# Mutating a minibinder against a DUF3967 protein

The target is a DUF3967 domain-containing protein from Bacillaceae.

Target sequence: MDNLSTKDIAKITDIAESTVRKYAQLLEANGYIFNRNISGYRVYNKQDAKVFSEFKNVSKAESSVEETARNIASKYITKPSTDKGDVLGDTQSHQGFDHDTVADLMKKVNVLTDMNEKQMKFNEELLRRLDQQQKYLDERLEARDQTLIESLRETQETKQLLLAAREEEKSQKGFFRKLFGK

Starting binder: SPIRKLIRAILGNGLQMIEIRRKLRRQRRRLQGQQTQQQQEEDEEAEEADQKEEDEIKKALAAV

The predicted pose of the binder on its target:
Amino acid sequence: MDNLSTKDIAKITDIAESTVRKYAQLLEANGYIFNRNISGYRVYNKQDAKVFSEFKNVSKAESSVEETARNIASKYITKPSTDKGDVLGDTQSHQGFDHDTVADLMKKVNVLTDMNEKQMKFNEELLRRLDQQQKYLDERLEARDQTLIESLRETQETKQLLLAAREEEKSQKGFFRKLFGK
Amino acid sequence: SPIRKLIRAILGNGLQMIEIRRKLRRQRRRLQGQQTQQQQEEDEEAEEADQKEEDEIKKALAAV
């Protein structure tokens, strides 16, 4: 299960949804990285669920939620990428770039540029289609609002006609009583 | 320069992805009508992250 929601995590860990969100914010503030879906909401995997369970258990033992977040985040960041700078730092050399190395680099830059430009064209089409869908939804909601307003107006008109009919009935009964003496 | 062109393409992709995310969240709100407080908070967090990313991308574009 790769795409657990906040609600899913809350059920798995027995933590309130608001507390899951609070823990996620604190972990991110300390460098922990969560995946996000295409809409930009956080999604979690089973390892994240274990991290939240550990956070819950450790925070009961400690007085500082912020310190707990720092400790847990550094624990899991350190395991995957402790050597971020070290892998590239001291082993990089200033050997001169020969023509073949520069040509290979430029070929890769051009390929990446082409890939990104194709992705940008795809994104433009997706944005256009989302705009079309949004316009369609806006028009349907506006049409429903107009129908509701007209229905309410018709209801008020019917109510006024019924009230007028009741007043006419009362006037006729009063007139007949006055005319006949009962 | 080819490197500048690549950097602009990557940053442009990033801006488009931010707009796609915003439109998808707007569409979800339209279809659901009412939101719970927790859904509203999730939307606010997602928008805050997008705004921060957008600010960083625009800053990087100005440097290119």
């Amino acid at each position: 299960m790769d795409n657990l929601s906040t609600k899913d995590i809350a059920k798995i860990t027995d933590i309130a949804e608001s507390t899951v969100r609070k823990y996620a914010q604190l972990l991110e503030a300390n460098g922990y990285i969560f995946n996000r879906n295409i809409s930009g909401y956080r999604v979690y995997n089973k390892q994240d669920a274990k991290v939240f369970s550990e956070f819950k258990n450790v925070s009961k033992a400690e007085s500082s939620v912020e310190e707990t977040a720092r400790n847990i985040a550094s624990k899991y960041i350190t395991k995957p990428s402790t050597d971020k700078g070290d892998v590239l730092g001291d082993t990089q050399s200033h050997q001169g770039f020969d023509h073949d190395t520069v040509a290979d680099l430029m070929k890769k830059v051009n390929v990446l540029t082409d890939m990104n430009e194709k992705q940008m064209k795809f994104n433009e089409e997706l944005l256009r289609r989302l705009d079309q869908q949004q316009k369609y939804l806006d028009e349907r909601l506006e049409a429903r609002d107009q129908t509701l307003i007209e229905s309410l107006r018709e209801t008020q008109e019917t109510k006024q006609l019924l009230l007028a009919a009741r007043e006419e009935e009362k006037s006729q009964k009063g007139f007949f009583r006055k005319l006949f003496g009962k | 320069s080819p490197i500048r062109k690549l950097i602009r393409a990557i940053l442009g992709n990033g801006l488009q992805m931010i707009e796609i995310r915003r439109k998808l969240r707007r569409q979800r709100r339209r279809l659901q009508g009412q939101q719970t407080q927790q859904q509203q908070e999730e939307d606010e967090e997602a928008e805050e992250a997008d705004q921060k990313e957008e600010d960083e991308i625009k800053k990087a574009l100005a440097a290119v």

All structures and binding effects here are model predictions, so experiments could tell a different story.

## Round 1: Glu45Asp

Glu45Asp leaves predicted binding essentially unchanged. In the binder's second helix, Glu45 hydrogen-bonds to the target's Gln25 and forms a salt bridge with its Arg42. Aspartate is one carbon shorter but keeps both interactions. The starting design remains the template, the best design so far.

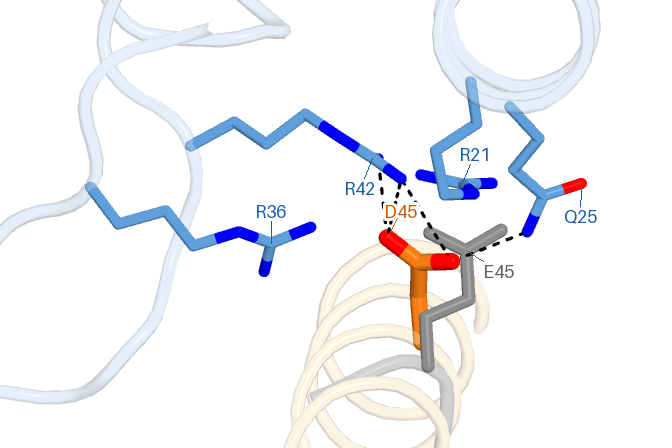
Glu45Asp near target Gln25 and Arg42, with the old side chain in gray, the new one in orange and target residues in blue. Here and below, any dashes link polar atoms that lie close in one sampled model; the text follows the consensus of the predictions, so the two can differ.

## Round 2: Leu6Ser/Asn13Ser/Lys23Arg

With Leu6Ser/Asn13Ser/Lys23Arg, all in the first helix, predicted binding is weaker. Leu6 rests against the target's Val109, Leu112 and Thr113, whereas serine reaches only Thr113. Ser13 gives up asparagine's hydrogen bonds to target Asn116 and Asn123, and Arg23 loses lysine's salt bridge to target Asp131. Any of these losses could contribute.

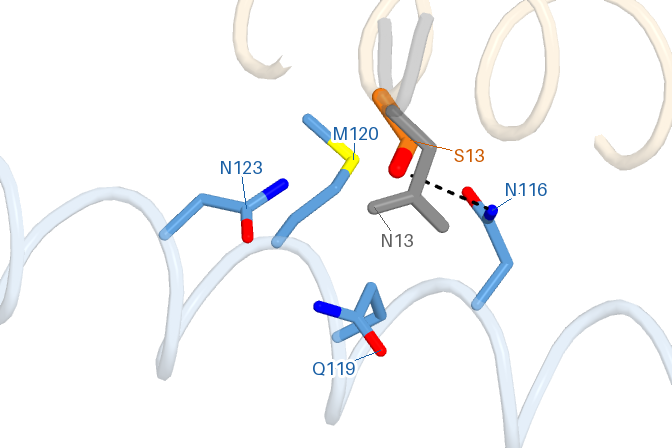
Asn13Ser beside target Asn116, Gln119, Met120 and Asn123.

## Round 3: Leu6Met

On its own, Leu6Met is expected to hurt. Methionine still meets the target's hydrophobic Val109 and Leu112 but leaves Thr113, and binder Asn13 slips off target Gln119. Branched leucine may fill this spot better with the present neighbors.

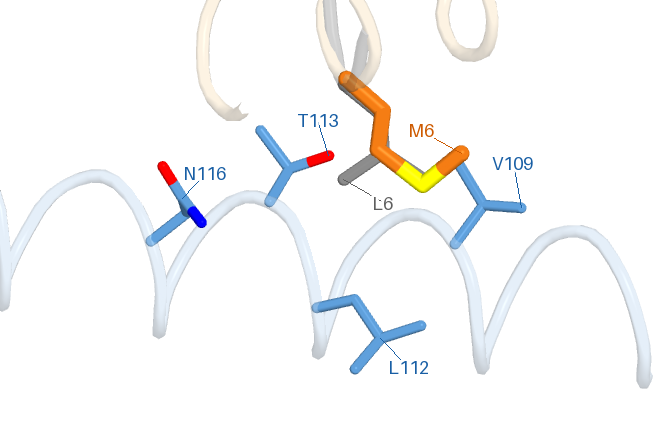
Leu6Met with target Val109, Leu112, Thr113 and Asn116.

## Round 4: Lys23Tyr/Glu41Asp/Glu42Pro

Lys23Tyr/Glu41Asp/Glu42Pro is predicted to diminish binding sharply. The variant has no reliable placement on the target, so only the old contacts offer clues. Lys23 pairs with target Asp131, Glu41 pairs with target Arg21, and Glu42 hydrogen-bonds to target Thr6. Tyrosine removes a complementary charge and proline may disrupt the second helix, but the effects cannot be separated.

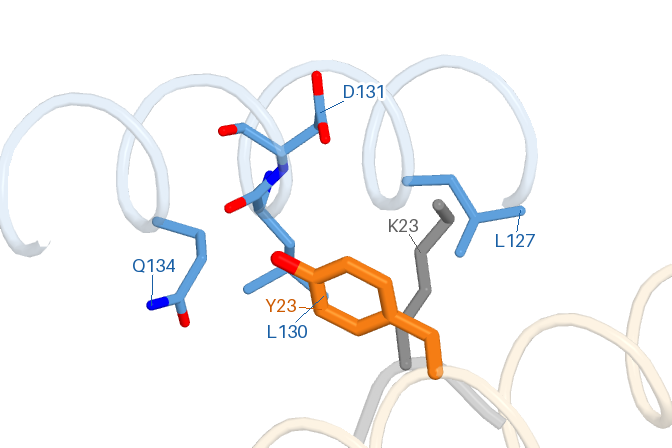
Lys23Tyr with target Leu127, Leu130, Asp131 and Gln134.

## Round 5: Gln16Met/Gln27Phe/Ala49Ser

Predicted binding is weaker for Gln16Met/Gln27Phe/Ala49Ser. In the first helix, Gln16 hydrogen-bonds to the target's Asn123 and Met120 backbone, while Gln27 bonds to its Gln133. The nonpolar replacements stay in contact but lose those bonds, a plausible cost. Binder Lys5 also loses its salt bridge to target Glu117. Position 49 only grazes the target either way.

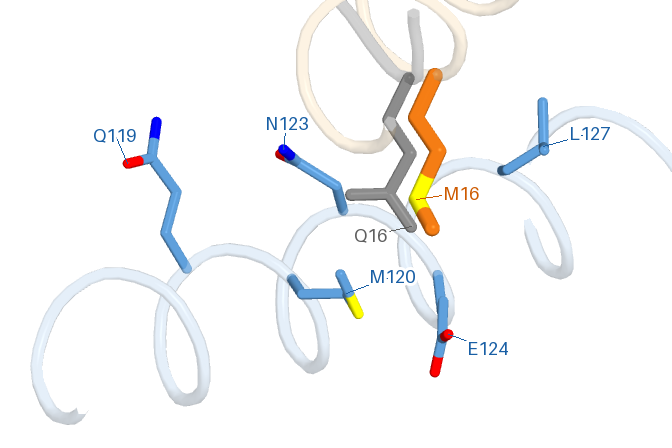
Gln16Met among target Met120, Asn123, Glu124 and Leu127.

## Round 6: Glu45Leu

Glu45Leu makes little difference to predicted binding. Leucine trades the hydrogen bond and salt bridge for packing against the target's Arg21 and Gln25. Meanwhile, binder Glu42 gains a salt bridge to that arginine, which may compensate. The template stays as it is.

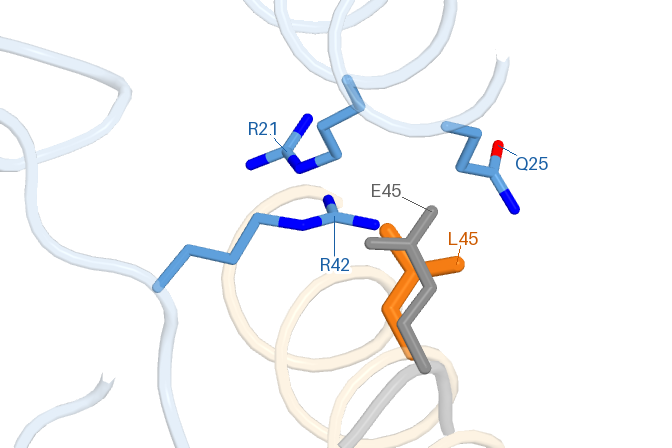
Glu45Leu next to target Arg21, Gln25 and Arg42.

## Round 7: Pro2Arg/Glu19Arg/Glu41Ser

Pro2Arg/Glu19Arg/Glu41Ser is expected to hurt badly, and no dependable binding arrangement emerges. In the template, Pro2 sits against target Met106, Glu19 is peripheral, and Glu41 pairs with target Arg21. Losing that salt bridge or making the binder considerably more positive could be responsible.

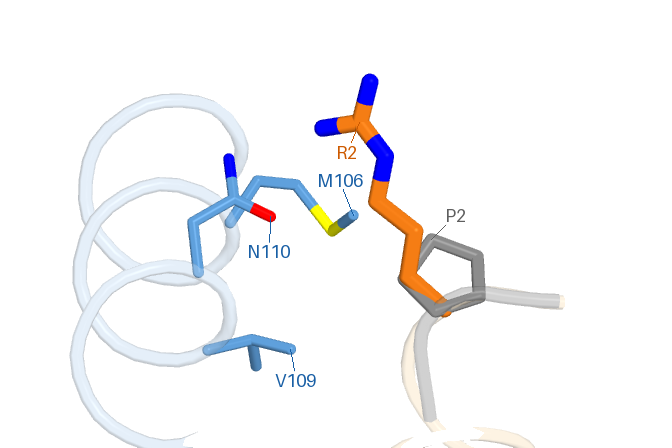
Pro2Arg near target Met106, Val109 and Asn110.

## Round 8: Asn13Ser/Gln27Met

Asn13Ser/Gln27Met is predicted to diminish binding. Serine hydrogen-bonds to the target's Asn123 but loses asparagine's links to Asn116. Methionine touches target Gln133 without glutamine's hydrogen bond. Both positions may prefer an amide, which can donate and accept hydrogen bonds.

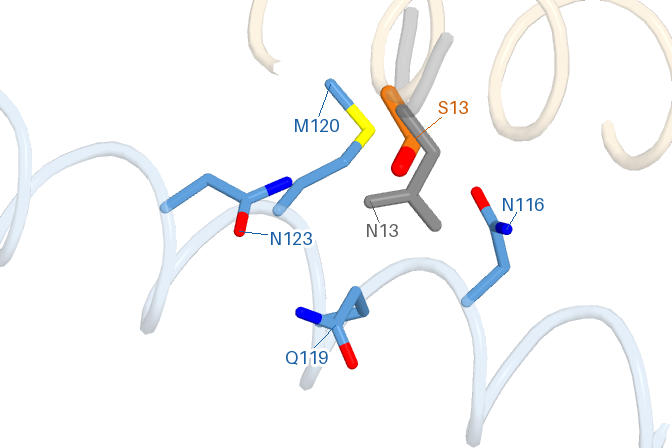
Asn13Ser facing target Asn116, Gln119, Met120 and Asn123.

## Round 9: Lys5His/Leu24Ile/Asp43Ile

For Lys5His/Leu24Ile/Asp43Ile, predicted binding is far weaker, and the binder's position becomes uncertain. Lys5 had paired with target Glu117, Leu24 had nestled between the target's Ile38–Ser39 loop and Leu130, and Asp43 had hydrogen-bonded to target Tyr41. Histidine is mostly uncharged, and isoleucine branches closer to the backbone than leucine and lacks aspartate's polar group, so all three sites may suffer.

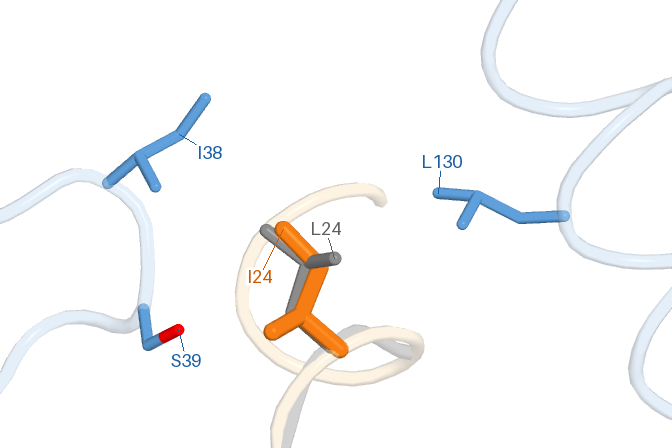
Leu24Ile with target Ile38, Ser39 and Leu130, the variant overlaid on the earlier design's pose.

## Round 10: Lys5Arg/Gln27Asn

Lys5Arg/Gln27Asn is predicted to boost binding. Arginine preserves lysine's salt bridge to target Glu117 and its contact with Thr113. The shorter amide at position 27 keeps the hydrogen bond to target Gln133 and now touches Leu137, while binder Arg30 reaches target Leu141. Retaining the polar pairings while adding packing may explain the gain. This variant becomes the template.

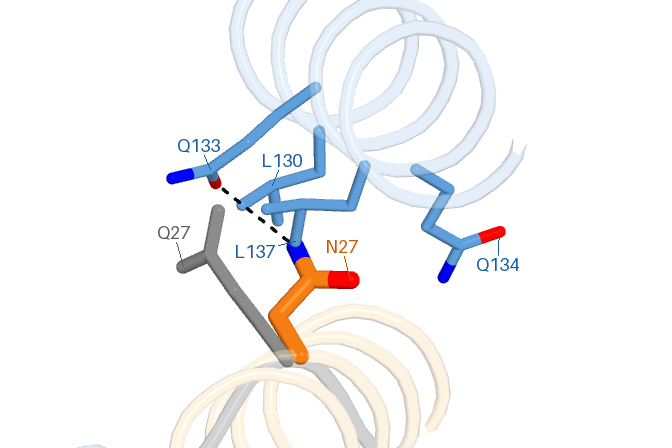
Gln27Asn among target Leu130, Gln133, Gln134 and Leu137.

## Round 11: Ile10Gln

Ile10Gln is expected to hurt. Both side chains merely brush the target's Asn116 from the first helix, so the contacts do not explain the result.

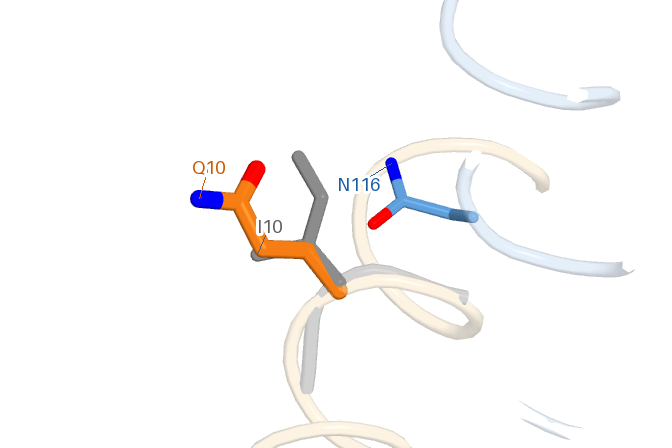
Ile10Gln near target Asn116.

## Round 12: Pro2Lys/Glu19Arg/Asp43Asn

Predicted binding is much weaker with Pro2Lys/Glu19Arg/Asp43Asn. Yet Lys2 still touches target Met106, Asn43 still bonds to target Tyr41, and position 19 remains peripheral. Binder Glu42 loses its hydrogen bond to target Thr6, which seems too little to account for the drop. As in round 7, Pro2 is replaced, Glu19 becomes arginine and the net charge rises, though none of these is tested alone.

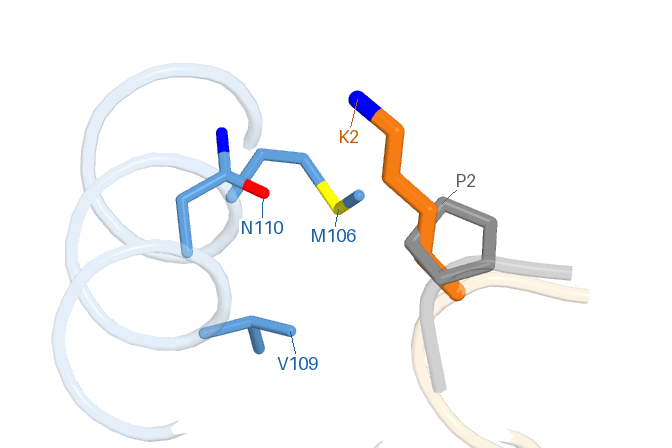
Pro2Lys beside target Met106, Val109 and Asn110.

## Round 13: Asn13Tyr

Asn13Tyr is predicted to diminish binding. In the current template, Asn13 hydrogen-bonds to the target's Asn116 side chain and the backbones of Asn116 and Met120. Tyrosine leans on Gln119 and Met120 but makes none of those bonds. Together with the serine variants, this suggests that the site suits a compact amide.

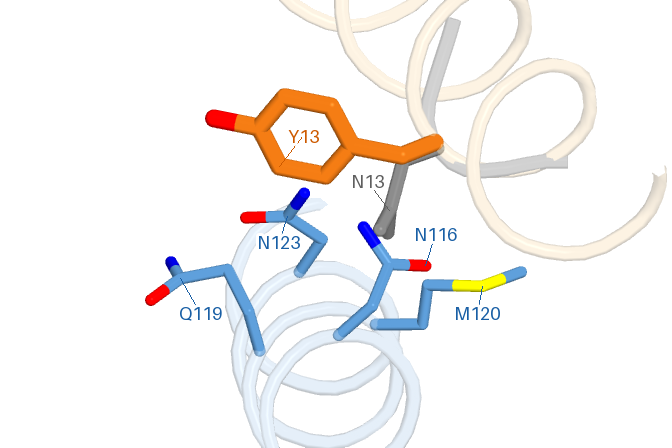
Asn13Tyr with target Asn116, Gln119, Met120 and Asn123.

## Round 14: Ala9Ile

With Ala9Ile, predicted binding holds about level. Alanine scarcely reaches the target from the first helix, while isoleucine presses against its Asn116 and Glu117. Binder Arg5 loses contact with target Thr113, perhaps offsetting the gain. The mutation is not kept.

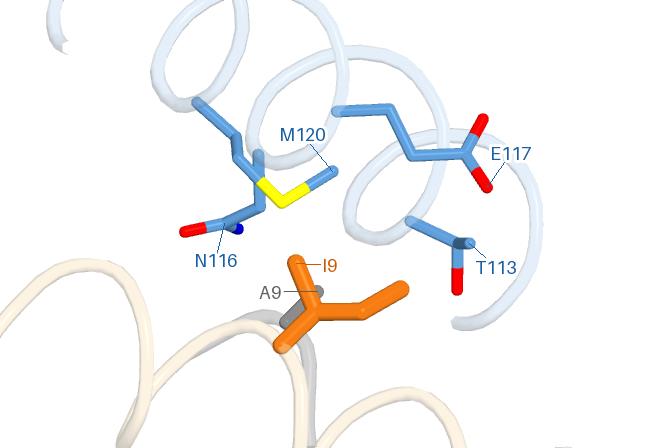
Ala9Ile near target Thr113, Asn116, Glu117 and Met120.

## Round 15: Glu45Asp

Tried on the round 10 template, Glu45Asp is expected to help. Aspartate retains the hydrogen bond to target Gln25 and the salt bridge to Arg42. Binder Glu42 gains a salt bridge to target Arg21, although binder Arg28 leaves target Tyr41. The new pairing may contribute, but it also appeared with Glu45Leu without a net benefit. Since Glu45Asp was neutral in round 1, its value seems to depend on the surrounding design. It joins the template.

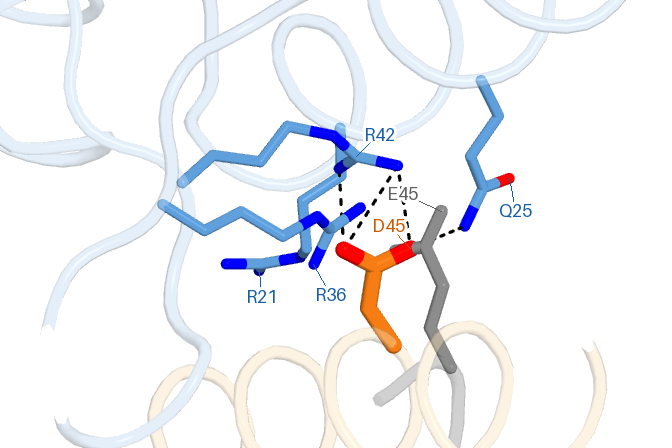
Glu45Asp with target Arg21, Gln25, Arg36 and Arg42.

## Round 16: Leu6Met/Ala9Leu/Gln38Asp

Predicted binding is stronger with Leu6Met/Ala9Leu/Gln38Asp. Met6 again leaves target Thr113, but Leu9 now covers that residue and Glu117, and binder Ile3 reaches target Val109. In the second helix, Gln38 had hydrogen-bonded to target Arg21; aspartate forms a salt bridge with it, despite lying near the like-charged target Glu17.

Leu9 may fill the gap that methionine left in round 3, though no single mutation can take the credit. All three are carried forward.

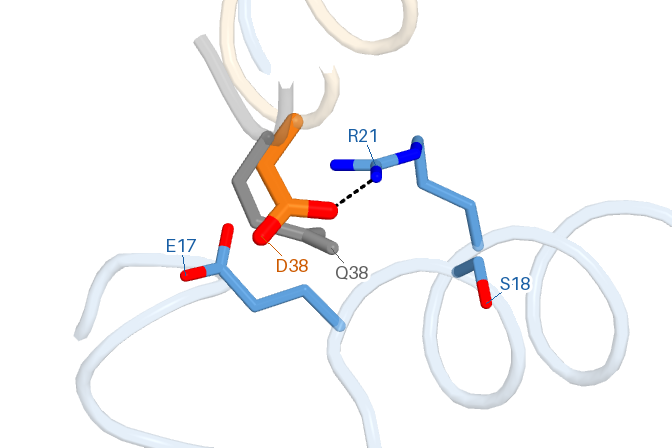
Gln38Asp beside target Glu17, Ser18 and Arg21.

## Round 17: Arg5His/Ile10His

Arg5His/Ile10His has no clear effect on predicted binding. His5 loses arginine's salt bridge to target Glu117, position 10 stays at the fringe, and binder Met6, Leu9 and Asn13 each lose some contact. The contacts do not show why this is tolerated, but the salt bridge appears dispensable here. The template is unchanged.

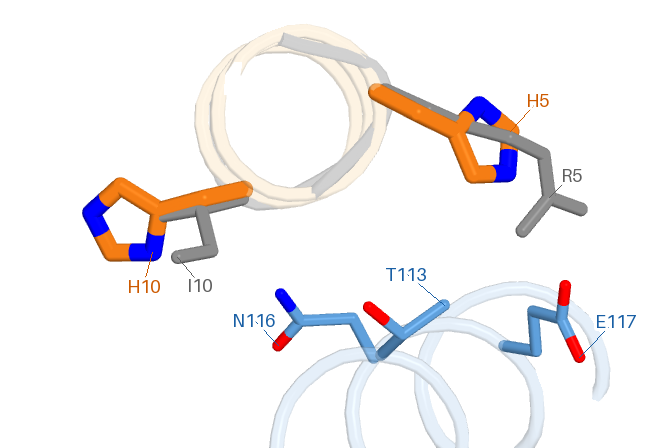
Arg5His/Ile10His near target Thr113, Asn116 and Glu117.

## The final design

The best design comes from round 16 and carries Lys5Arg/Leu6Met/Ala9Leu/Gln27Asn/Gln38Asp/Glu45Asp. Its predicted binding is far stronger than the starting binder's, and its interface is modelled with confidence.

Final binder: SPIRRMIRLILGNGLQMIEIRRKLRRNRRRLQGQQTQDQQEEDEDAEEADQKEEDEIKKALAAV

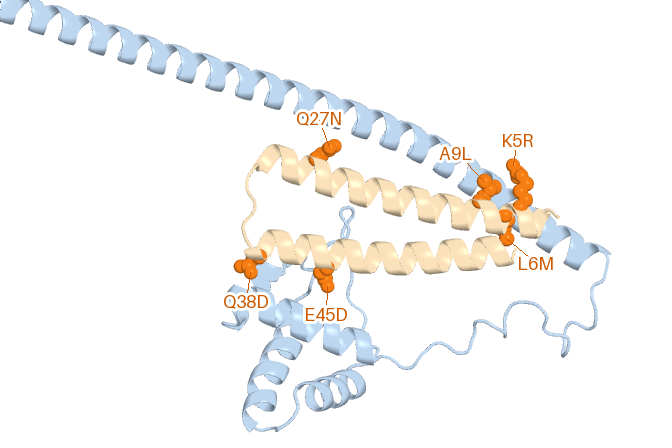
The final complex, with the target in pale blue, the binder in pale orange and side chains that differ from the start as orange spheres.

## What this target wants

Along the binder's first helix, the predictions favor hydrophobic side chains at positions 6 and 9, covering the target's Val109, Leu112 and Thr113. They favor amides at 13, 16 and 27, facing target Asn116, Asn123 and Gln133, with the clearest evidence for Asn13. Binder Ile20 and Leu24 pack around target Leu130, while Lys23 and Arg30 complement target Asp131 and Asp138, though none is tested alone.

On the second helix, the favored design is acidic. Asp38, Glu41 and Glu42 surround the target's Arg21, Asp43 bonds to its Tyr41, and Asp45 meets its Gln25 and Arg42, although position 45 also tolerates leucine.

The predictions argue against serine or tyrosine at 13, glutamine at 10, and methionine at 6 without accompanying changes. Combinations that remove the amide at 27, or replace Pro2 while adding positive charge, also fare poorly. The largest predicted losses all include a change within the binder's Glu41–Asp43 stretch, making it a sensible region to preserve.